# Editing an antibody against a SnoaL-like domain-containing protein

Target, a SnoaL-like domain-containing protein: MSAIDVALRFVDRINARDVDGMVALMSERHRFVDSGGEEHVGRERMRQGWEQYFRMVPDYRVEVDESFAAGSIVVLLGTARGTYSRDGTLRPEDAWSTPAAWRAAISGGCVEEWRVYADNEPIRQRMADGPP

Starting antibody Fv, with heavy (H:) and light (L:) chains each numbered sequentially and target residues left unprefixed: VH: EVQLQQSGAELVRPGALVKLSCKASGFTITNKTIHWVKQRPEQGLEWIGRIDVGTGSTIYDPKFQGKASITADTSSNTAYLQLSSLTSEDTAVYYCARLVELLGFLLLPYWGQGTSVTVSS VL: DIQMTQSPASLSVSVGETVTITCRASENIGYFLAWYQQKQGKSPQLLVYAASILGDGVPSRFSGSGSGTQYSLKINSLQSEDFGNYYCQHPPYYTPWTFGGGTKLEIK

Predicted structure:
């Protein structure tokens, strides 16, 4: 199983909103690094985070346009999109899309690190308690 | 290892001005956001405002407009809260805290120890 | 501005009991709700964010839930170190942050 295959399998689990499948691909001390650079460690913590995120953005999707690898490091380029759901319904006006990149560190067939590079402003505007 | 060290207790007179400090260690404040929170004796928490150190942008609660001024100095890795025209209503403990964002959610997991300000004549 | 109404204002309970504290927002805040614990003479400590995610090192006897305008913090099998004050809090991106009025949890 190549490093790219593992990273793309993790994307497949994200796009299925399959939190159990995502956690099965995480190392025990899995690191999530958000677009602000803050590290969050532990697969059980990330289970809680992804479960809550998919309630808030039930159609979240990672669209990969290009993938690259150097040894155990994979970089994915593409687009993240979703719709913010305040009440369980999806409204077109709450949809967002942003260009994104992901850096995955692969170890022992698991995702040891999942790092996001994205501009979150389009997302924040949909999640804001009062648009400008 | 992330720590926020706040300056010592202040005993000041009405009408005076005080500048409280919040020194960061274990991280640099350059691209971080620092919040300030007030707590009067036996009272709840009141949000004062925040500074995005990277841009210098500030947001204040309307109650603190004209009372509070939040600044930062990246060379000393320190954020500041200045309080002007002090009255007995300003007697409180003042906390600084560092913003963290995860999956779009905003949280304050790191707090300073608080600085007690007593305004008395 | 969004108002946060906490209840009860105080609660007297024994070790081992289960406690629920509630927080009502004046409008739909999604899942943008946090809970903080403050023990006497100490800084606030993050317990829960995003309505239900536990902060680092927070014991599993704590849980958060809710959506829309109604949120709860539950403490199962209360321990002696859990007594103190609890605050809910809404952290918007572009407007002032709001704390609830607090709940004082005391030993019976």
């Amino acid at each position: 199983m190549s490093a790219i295959d593992v990273a793309l399998r993790f994307v497949d689990r994200i796009n299925a909103r399959d939190v159990d499948g995502m956690v099965a691909l995480m190392s025990e001390r899995h690191r999530f690094v958000d677009s602000g650079g803050e590290e969050h460690v532990g697969r059980e913590r990330m289970r809680q985070g992804w479960e809550q995120y998919f309630r808030m953005v039930p159609d979240y999707r990672v669209e990969v346009d290009e993938s690259f690898a150097a040894g155990s490091i994979v970089v994915l380029l593409g687009t993240a999109r979703g719709t913010y759901s305040r009440d369980g319904t999806l409204r077109p006006e709450d949809a967002w899309s942003t260009p994104a990149a992901w850096r995955a560190a692969i170890s022992g067939g698991c995702v040891e690190e999942w790092r996001v590079y994205a501009d979150n402003e389009p997302i924040r505007q949909r999640m804001a308690d009062g648009p400008p | 290892e992330v720590q926020l060290q706040q300056s010592g207790a202040e005993l000041v007179r009405p009408g005076a001005l005080v500048k409280l400090s919040c020194k960061a260690s274990g991280f640099t404040i350059t691209n971080k956001t620092i919040h300030w929170v007030k707590q009067r004796p036996e009272q709840g928490l009141e949000w004062i405002g925040r500074i995005d150190v990277g841009t210098g942008s500030t947001i204040y609660d309307p109650k603190f407009q004209g009372k509070a001024s939040i600044t930062a100095d990246t060379s000393s890795n320190t954020a500041y809260l200045q309080l002007s025209s002090l009255t007995s209503e300003d007697t409180a403990v003042y906390y600084c805290a560092r913003l963290v964002e995860l999956l779009g959610f905003l949280l304050l997991p790191y707090w300073g120890q608080g600085t007690s300000v007593t305004v008395s004549s | 501005d969004i108002q946060m109404t906490q209840s009860p204002a105080s609660l007297s309970v024994s070790v081992g009991e289960t406690v629920t504290i509630t927080c009502r927002a004046s409008e739909n805040i999604g899942y943008f709700l946090a809970w903080y614990q403050q023990k006497q003479g100490k800084s606030p400590q993050l317990l829960v964010y995003a309505a239900s995610i536990l902060g680092d090192g927070v014991p599993s006897r704590f849980s958060g839930s809710g959506s829309g305008t109604q949120y709860s913090l539950k403490i199962n099998s209360l321990q002696s170190e859990d007594f103190g004050n609890y605050y809910c809090q809404h952290p918007p991106y572009y407007t002032p942050w709001t704390f609830g009025g607090g709940t004082k949890l005391e030993i019976k």

All structures and binding effects here were computed, and confirming them would take experiments.

## 1. H:Leu102, L:Ser52 and L:Leu54

Changing H:leucine 102 to glycine, L:serine 52 to proline and L:leucine 54 to tryptophan was predicted to make binding far worse. In CDR-H3, glycine gave up leucine's packing against the strand residues Phe32 and His40. In CDR-L2, hydrogen bonds to Gln52 and Gln48 became simple packing. Any of these losses could have contributed.

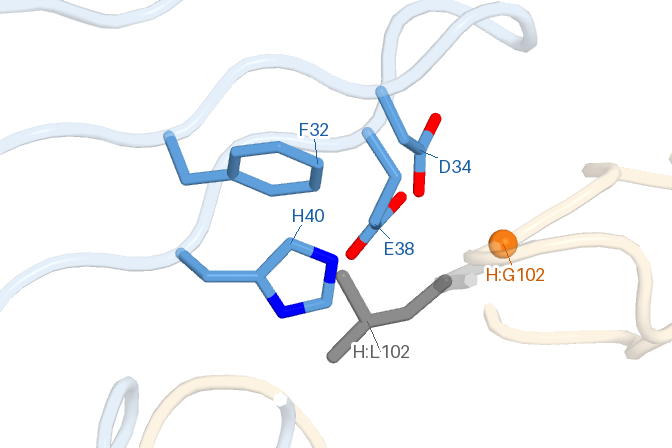
H:leucine 102 to glycine near Phe32, Asp34, Glu38 and His40, with the old side chain gray, the new orange and target residues blue. These views use one predicted model apiece and draw its polar contacts as dashes; the discussion ignores those that don't recur across predictions.

## 2. H:Glu101

Editing H:glutamate 101 to tyrosine was expected to reduce affinity. This CDR-H3 residue traded a salt bridge with Arg124 for a backbone hydrogen bond to His40, apparently a poor exchange in this parent.

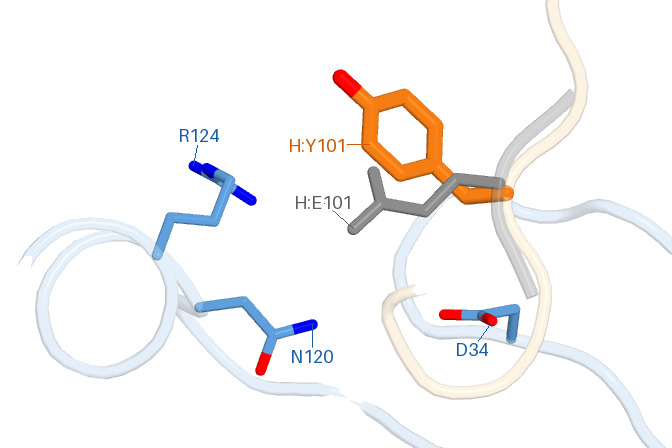
H:glutamate 101 to tyrosine, with Asp34, Asn120 and Arg124.

## 3. L:Pro92

With L:proline 92 to leucine, the antibody was predicted to bind better. Proline in CDR-L3 had only grazed Asp129, whereas the longer leucine packed against it. H:Lys32 also gained a hydrogen bond to the Gly36 backbone, so the benefit may have been partly indirect. This variant became the parent.

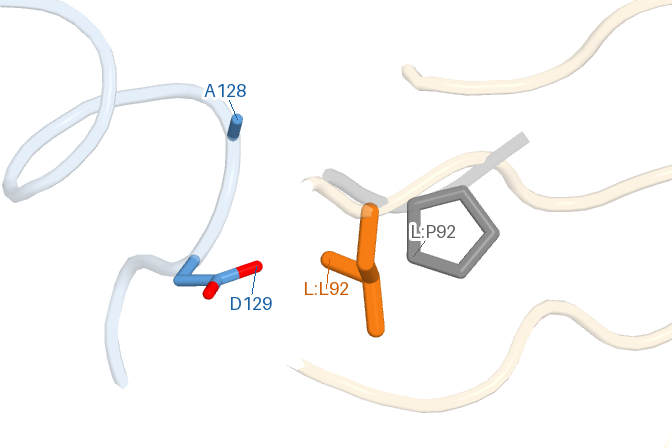
L:proline 92 to leucine beside Ala128 and Asp129.

## 4. L:Phe32, L:Ser52 and L:Tyr93

Together, L:phenylalanine 32 to alanine, L:serine 52 to valine and L:tyrosine 93 to asparagine were expected to reduce affinity sharply. The CDR-L1 ring had covered Met56, Tyr84, Met127 and Ala128, a largely hydrophobic patch that alanine scarcely reached. Valine lacked serine's hydroxyl for bonding to Gln52, and asparagine lost a backbone hydrogen bond to Asp129. The cost could not be assigned to one edit.

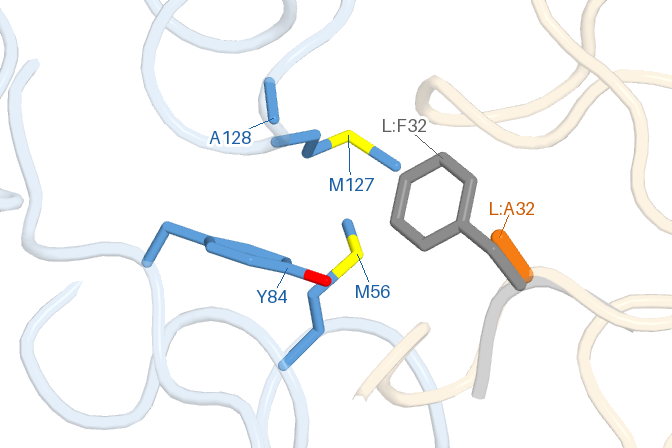
L:phenylalanine 32 to alanine, with Met56, Tyr84, Met127 and Ala128.

## 5. L:Ile53

The variant carrying L:isoleucine 53 to glutamine was predicted to bind far worse. Isoleucine in CDR-L2 had rested on Gly49 and Gln52, while glutamine kept only Gln52. A branched, nonpolar side chain probably fitted this helix surface better than a flexible, polar one.

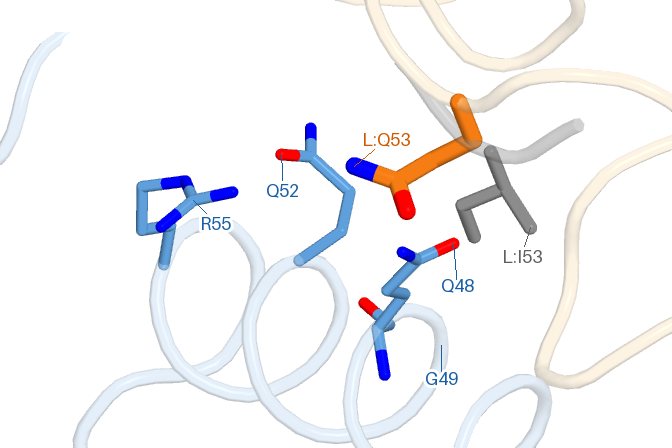
L:isoleucine 53 to glutamine near Gln48, Gly49, Gln52 and Arg55.

## 6. L:Gly55

Predicted affinity fell with L:glycine 55 to tyrosine. Glycine had brushed Arg45, but the ring found no lasting partner, and nearby L:Ile53 lost Gly49. The added bulk may have disturbed CDR-L2.

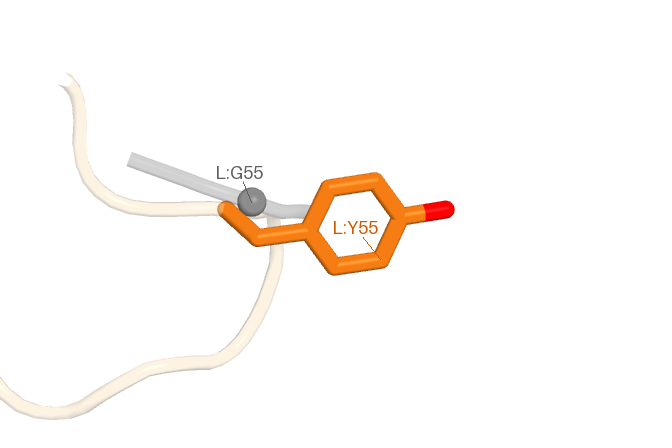
L:glycine 55 to tyrosine, with no target residue close enough to draw.

## 7. H:Gly104

Changing H:glycine 104 to leucine was expected to enhance affinity. Glycine had made only glancing contacts, whereas leucine reached from CDR-H3 to Met56, Asn120 and Ile123, plausibly filling vacant, mostly hydrophobic space. Its neighbours adjusted too: H:Leu102 reached Met46, and H:Glu101 and H:Leu103 formed backbone hydrogen bonds to His40 and Asp34. The edit was carried forward.

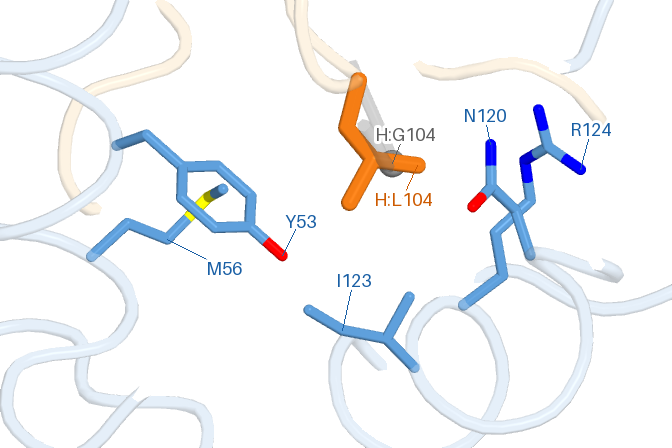
H:glycine 104 to leucine among Tyr53, Met56, Asn120, Ile123 and Arg124.

## 8. L:Tyr31

Editing L:tyrosine 31 to phenylalanine left predicted affinity about the same. The CDR-L1 ring lost Gln52 but still lay against Arg55 and Met56, suggesting that the hydroxyl was dispensable. The parent kept tyrosine.

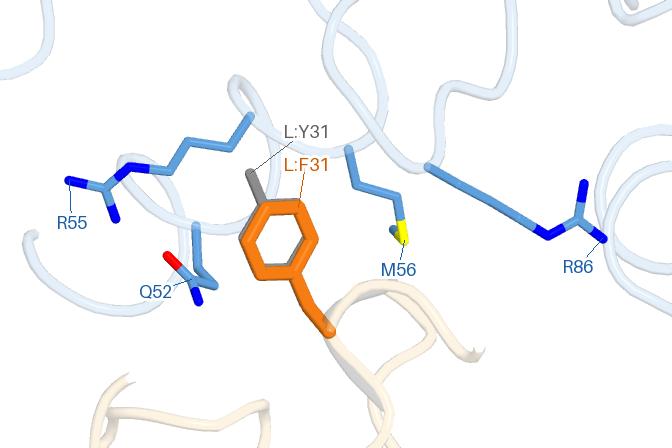
L:tyrosine 31 to phenylalanine, with Gln52, Arg55, Met56 and Arg86.

## 9. L:Ala50

With L:alanine 50 to asparagine, the antibody was predicted to bind worse. This CDR-L2 position kept its backbone hydrogen bond to Gln52 and added packing there, while contact with Tyr53 passed from H:Phe105 to H:Leu104. These changes did not clearly explain the decline.

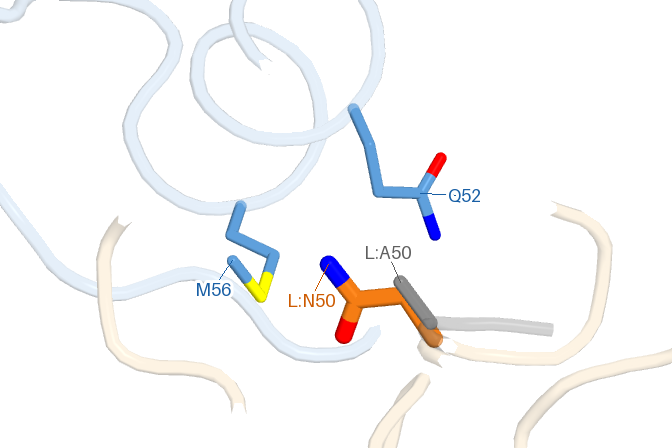
L:alanine 50 to asparagine beside Gln52 and Met56.

## 10. L:Tyr93

Little change in affinity was expected from L:tyrosine 93 to lysine. Lysine preserved the packing on Arg124 and the backbone hydrogen bond to Asp129. Placing a positive charge near Arg124 seemed tolerated, as did the loss of L:Thr95's hydrogen bonding to Asp129. The edit was not kept.

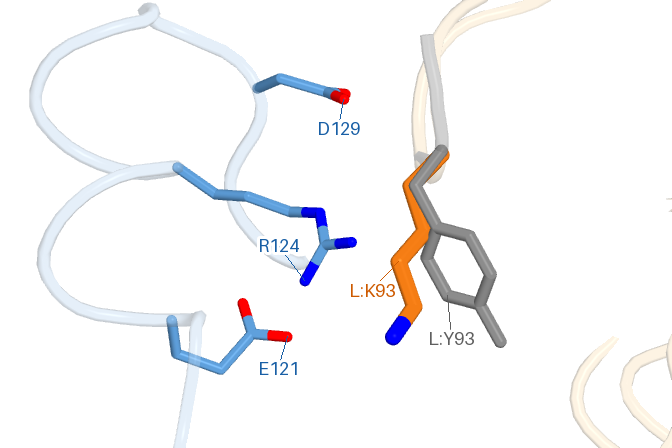
L:tyrosine 93 to lysine, with Glu121, Arg124 and Asp129.

## 11. L:Tyr94

A large drop in affinity was predicted for L:tyrosine 94 to proline. This CDR-L3 tyrosine had hydrogen-bonded to Glu121 and, through backbone, to Asp129, while packing against both and against Arg124, Gly130 and Pro131. Proline only skimmed Ala128, probably lacking the reach to replace that broad contact.

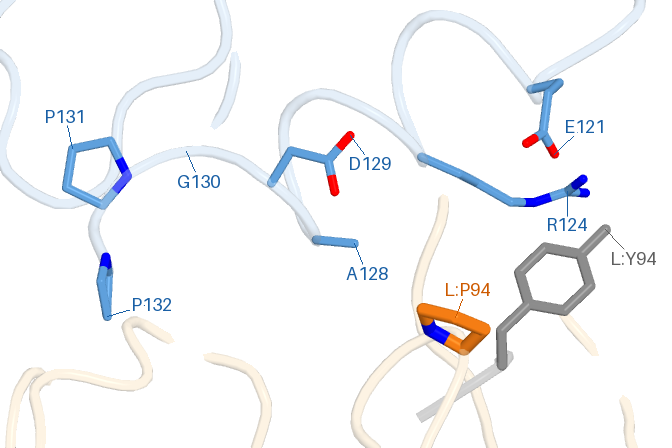
L:tyrosine 94 to proline near Glu121, Arg124 and the Ala128 to Pro132 stretch.

## 12. L:Tyr93

The variant with L:tyrosine 93 to histidine was predicted to bind about as well as the parent, which was retained. Like lysine, histidine kept the Arg124 packing and the backbone bond to Asp129. L:Tyr94 lost its hydrogen bond to Glu121 without evident cost, suggesting that this bond alone was not essential.

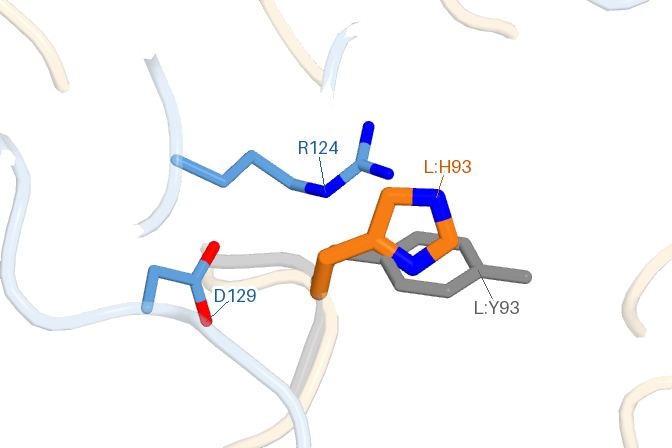
L:tyrosine 93 to histidine beside Arg124 and Asp129.

## 13. L:Tyr94

Changing L:tyrosine 94 to leucine was expected to reduce affinity. Leucine managed only a faint contact with Gln125, and neighbouring L:Tyr93 and L:Thr95 lost their hydrogen bonds to Asp129. Taken with the proline result, this suggested that the broad ring helped seat CDR-L3 in a way hydrophobicity alone could not.

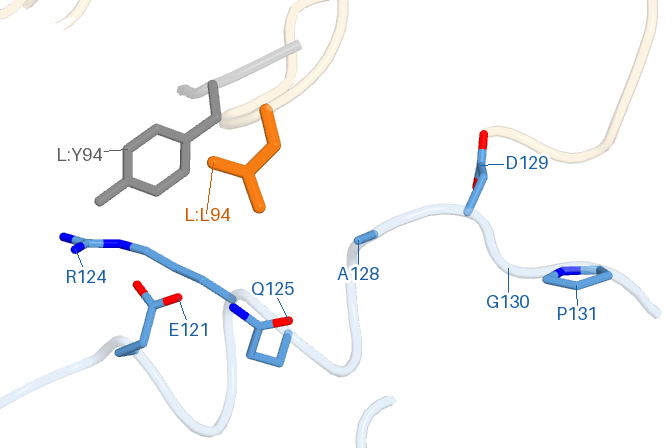
L:tyrosine 94 to leucine, with Glu121, Arg124, Gln125 and Ala128 to Pro131.

## 14. H:Phe105, L:Ala50 and L:Leu92

Combining H:phenylalanine 105 to leucine, L:alanine 50 to aspartate and L:leucine 92 to methionine gave a variant predicted to bind far worse. The smaller CDR-H3 side chain kept Gln52 but lost Tyr53 and Met56. Aspartate gained a salt bridge with Arg55 while losing the backbone bond to Gln52, and methionine still packed on Asp129. The new charge pair apparently could not offset the losses, though no edit was isolated.

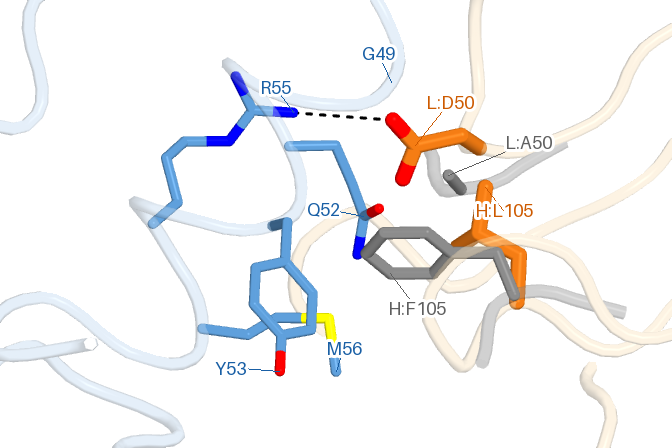
H:phenylalanine 105 to leucine and L:alanine 50 to aspartate, with Gly49, Gln52, Tyr53, Arg55 and Met56.

## 15. H:Leu102, H:Leu107 and L:Leu92

Together, H:leucine 102 to phenylalanine, H:leucine 107 to tyrosine and L:leucine 92 to proline were expected to enhance affinity. Phenylalanine retained Phe32, His40 and Met46 and extended to Arg45 and Gly49, spanning strand and helix. Tyrosine, also in CDR-H3, just reached His40, while the restored proline gave up Asp129. The wider packing at H:102 was a plausible cause, but it was not tested alone. All three edits entered the parent.

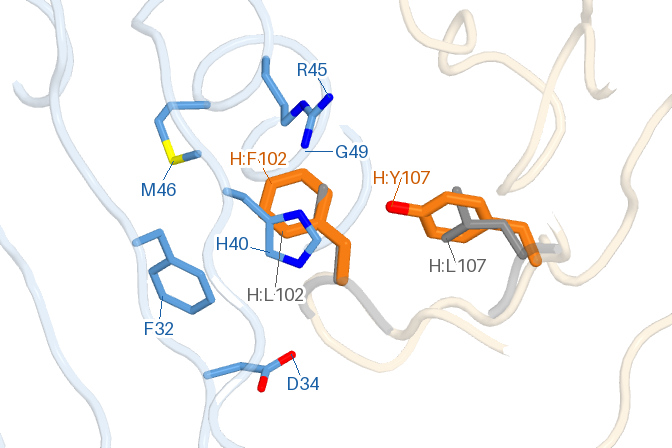
H:leucine 102 to phenylalanine and H:leucine 107 to tyrosine, with Phe32, Asp34, His40, Arg45, Met46 and Gly49.

## 16. L:Ile53

Editing L:isoleucine 53 to histidine was predicted to make binding far worse. Histidine kept the packing on Gln48 and Gln52 and added a hydrogen bond to the Gln48 backbone. Salt bridges appeared elsewhere, but H:Phe105 lost Tyr53 and L:Tyr31 lost Met56. As with glutamine, a polar replacement may have unsettled the fit along this helix.

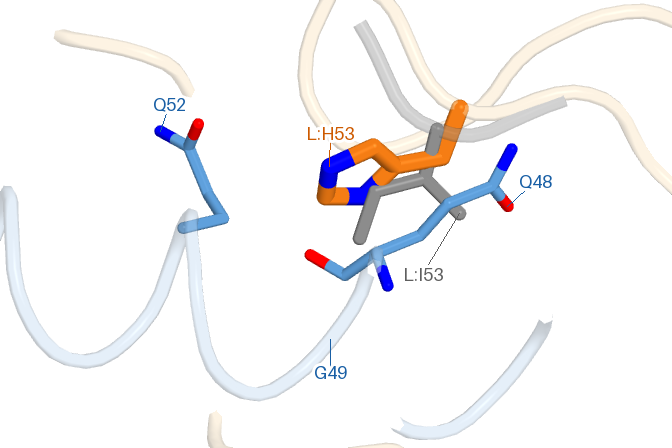
L:isoleucine 53 to histidine beside Gln48, Gly49 and Gln52.

## What the predictions favor

The best design was variant 15, predicted to bind far better than the start. It differed by H:Phe102, H:Leu104 and H:Tyr107, with L:92 back at proline.

Final sequence: VH: EVQLQQSGAELVRPGALVKLSCKASGFTITNKTIHWVKQRPEQGLEWIGRIDVGTGSTIYDPKFQGKASITADTSSNTAYLQLSSLTSEDTAVYYCARLVEFLLFLYLPYWGQGTSVTVSS VL: DIQMTQSPASLSVSVGETVTITCRASENIGYFLAWYQQKQGKSPQLLVYAASILGDGVPSRFSGSGSGTQYSLKINSLQSEDFGNYYCQHPPYYTPWTFGGGTKLEIK

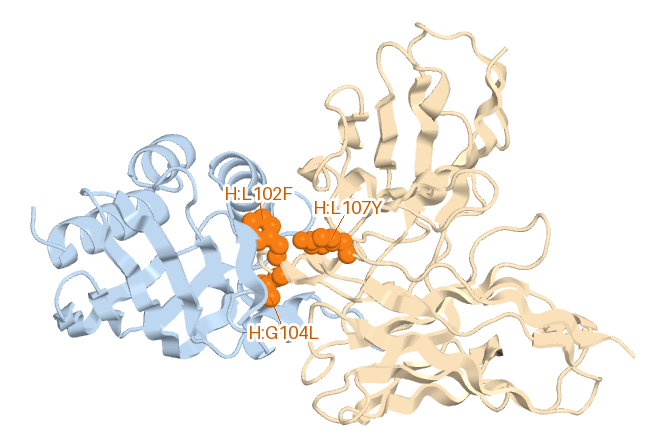
The final complex, with the target pale blue, the binder pale orange and side chains differing from the start as orange spheres.

The predictions favored a bulky, hydrophobic CDR-H3. H:Phe102 and H:Leu103 covered Phe32 and the neighbouring helix, H:Leu104 reached Met56, Ile123 and Met127, and H:Phe105 lay on Gln52, Tyr53 and Met56. On the light chain, they favored isoleucine at L:53, tyrosine at L:94 and small residues at L:50 and L:55. The ring of L:Phe32 and the hydroxyl of L:Ser52 also looked worth keeping, though both were changed only in combinations. Salt bridges from H:Arg98 to Glu38 and L:Asp56 to Arg45 remained in the final model.

L:31 tolerated phenylalanine, and L:93 accepted lysine or histidine. The changes to avoid were shrinking the large packing residues, putting polar side chains at L:53, and gaining a hydrogen bond or salt bridge at the expense of hydrophobic fit.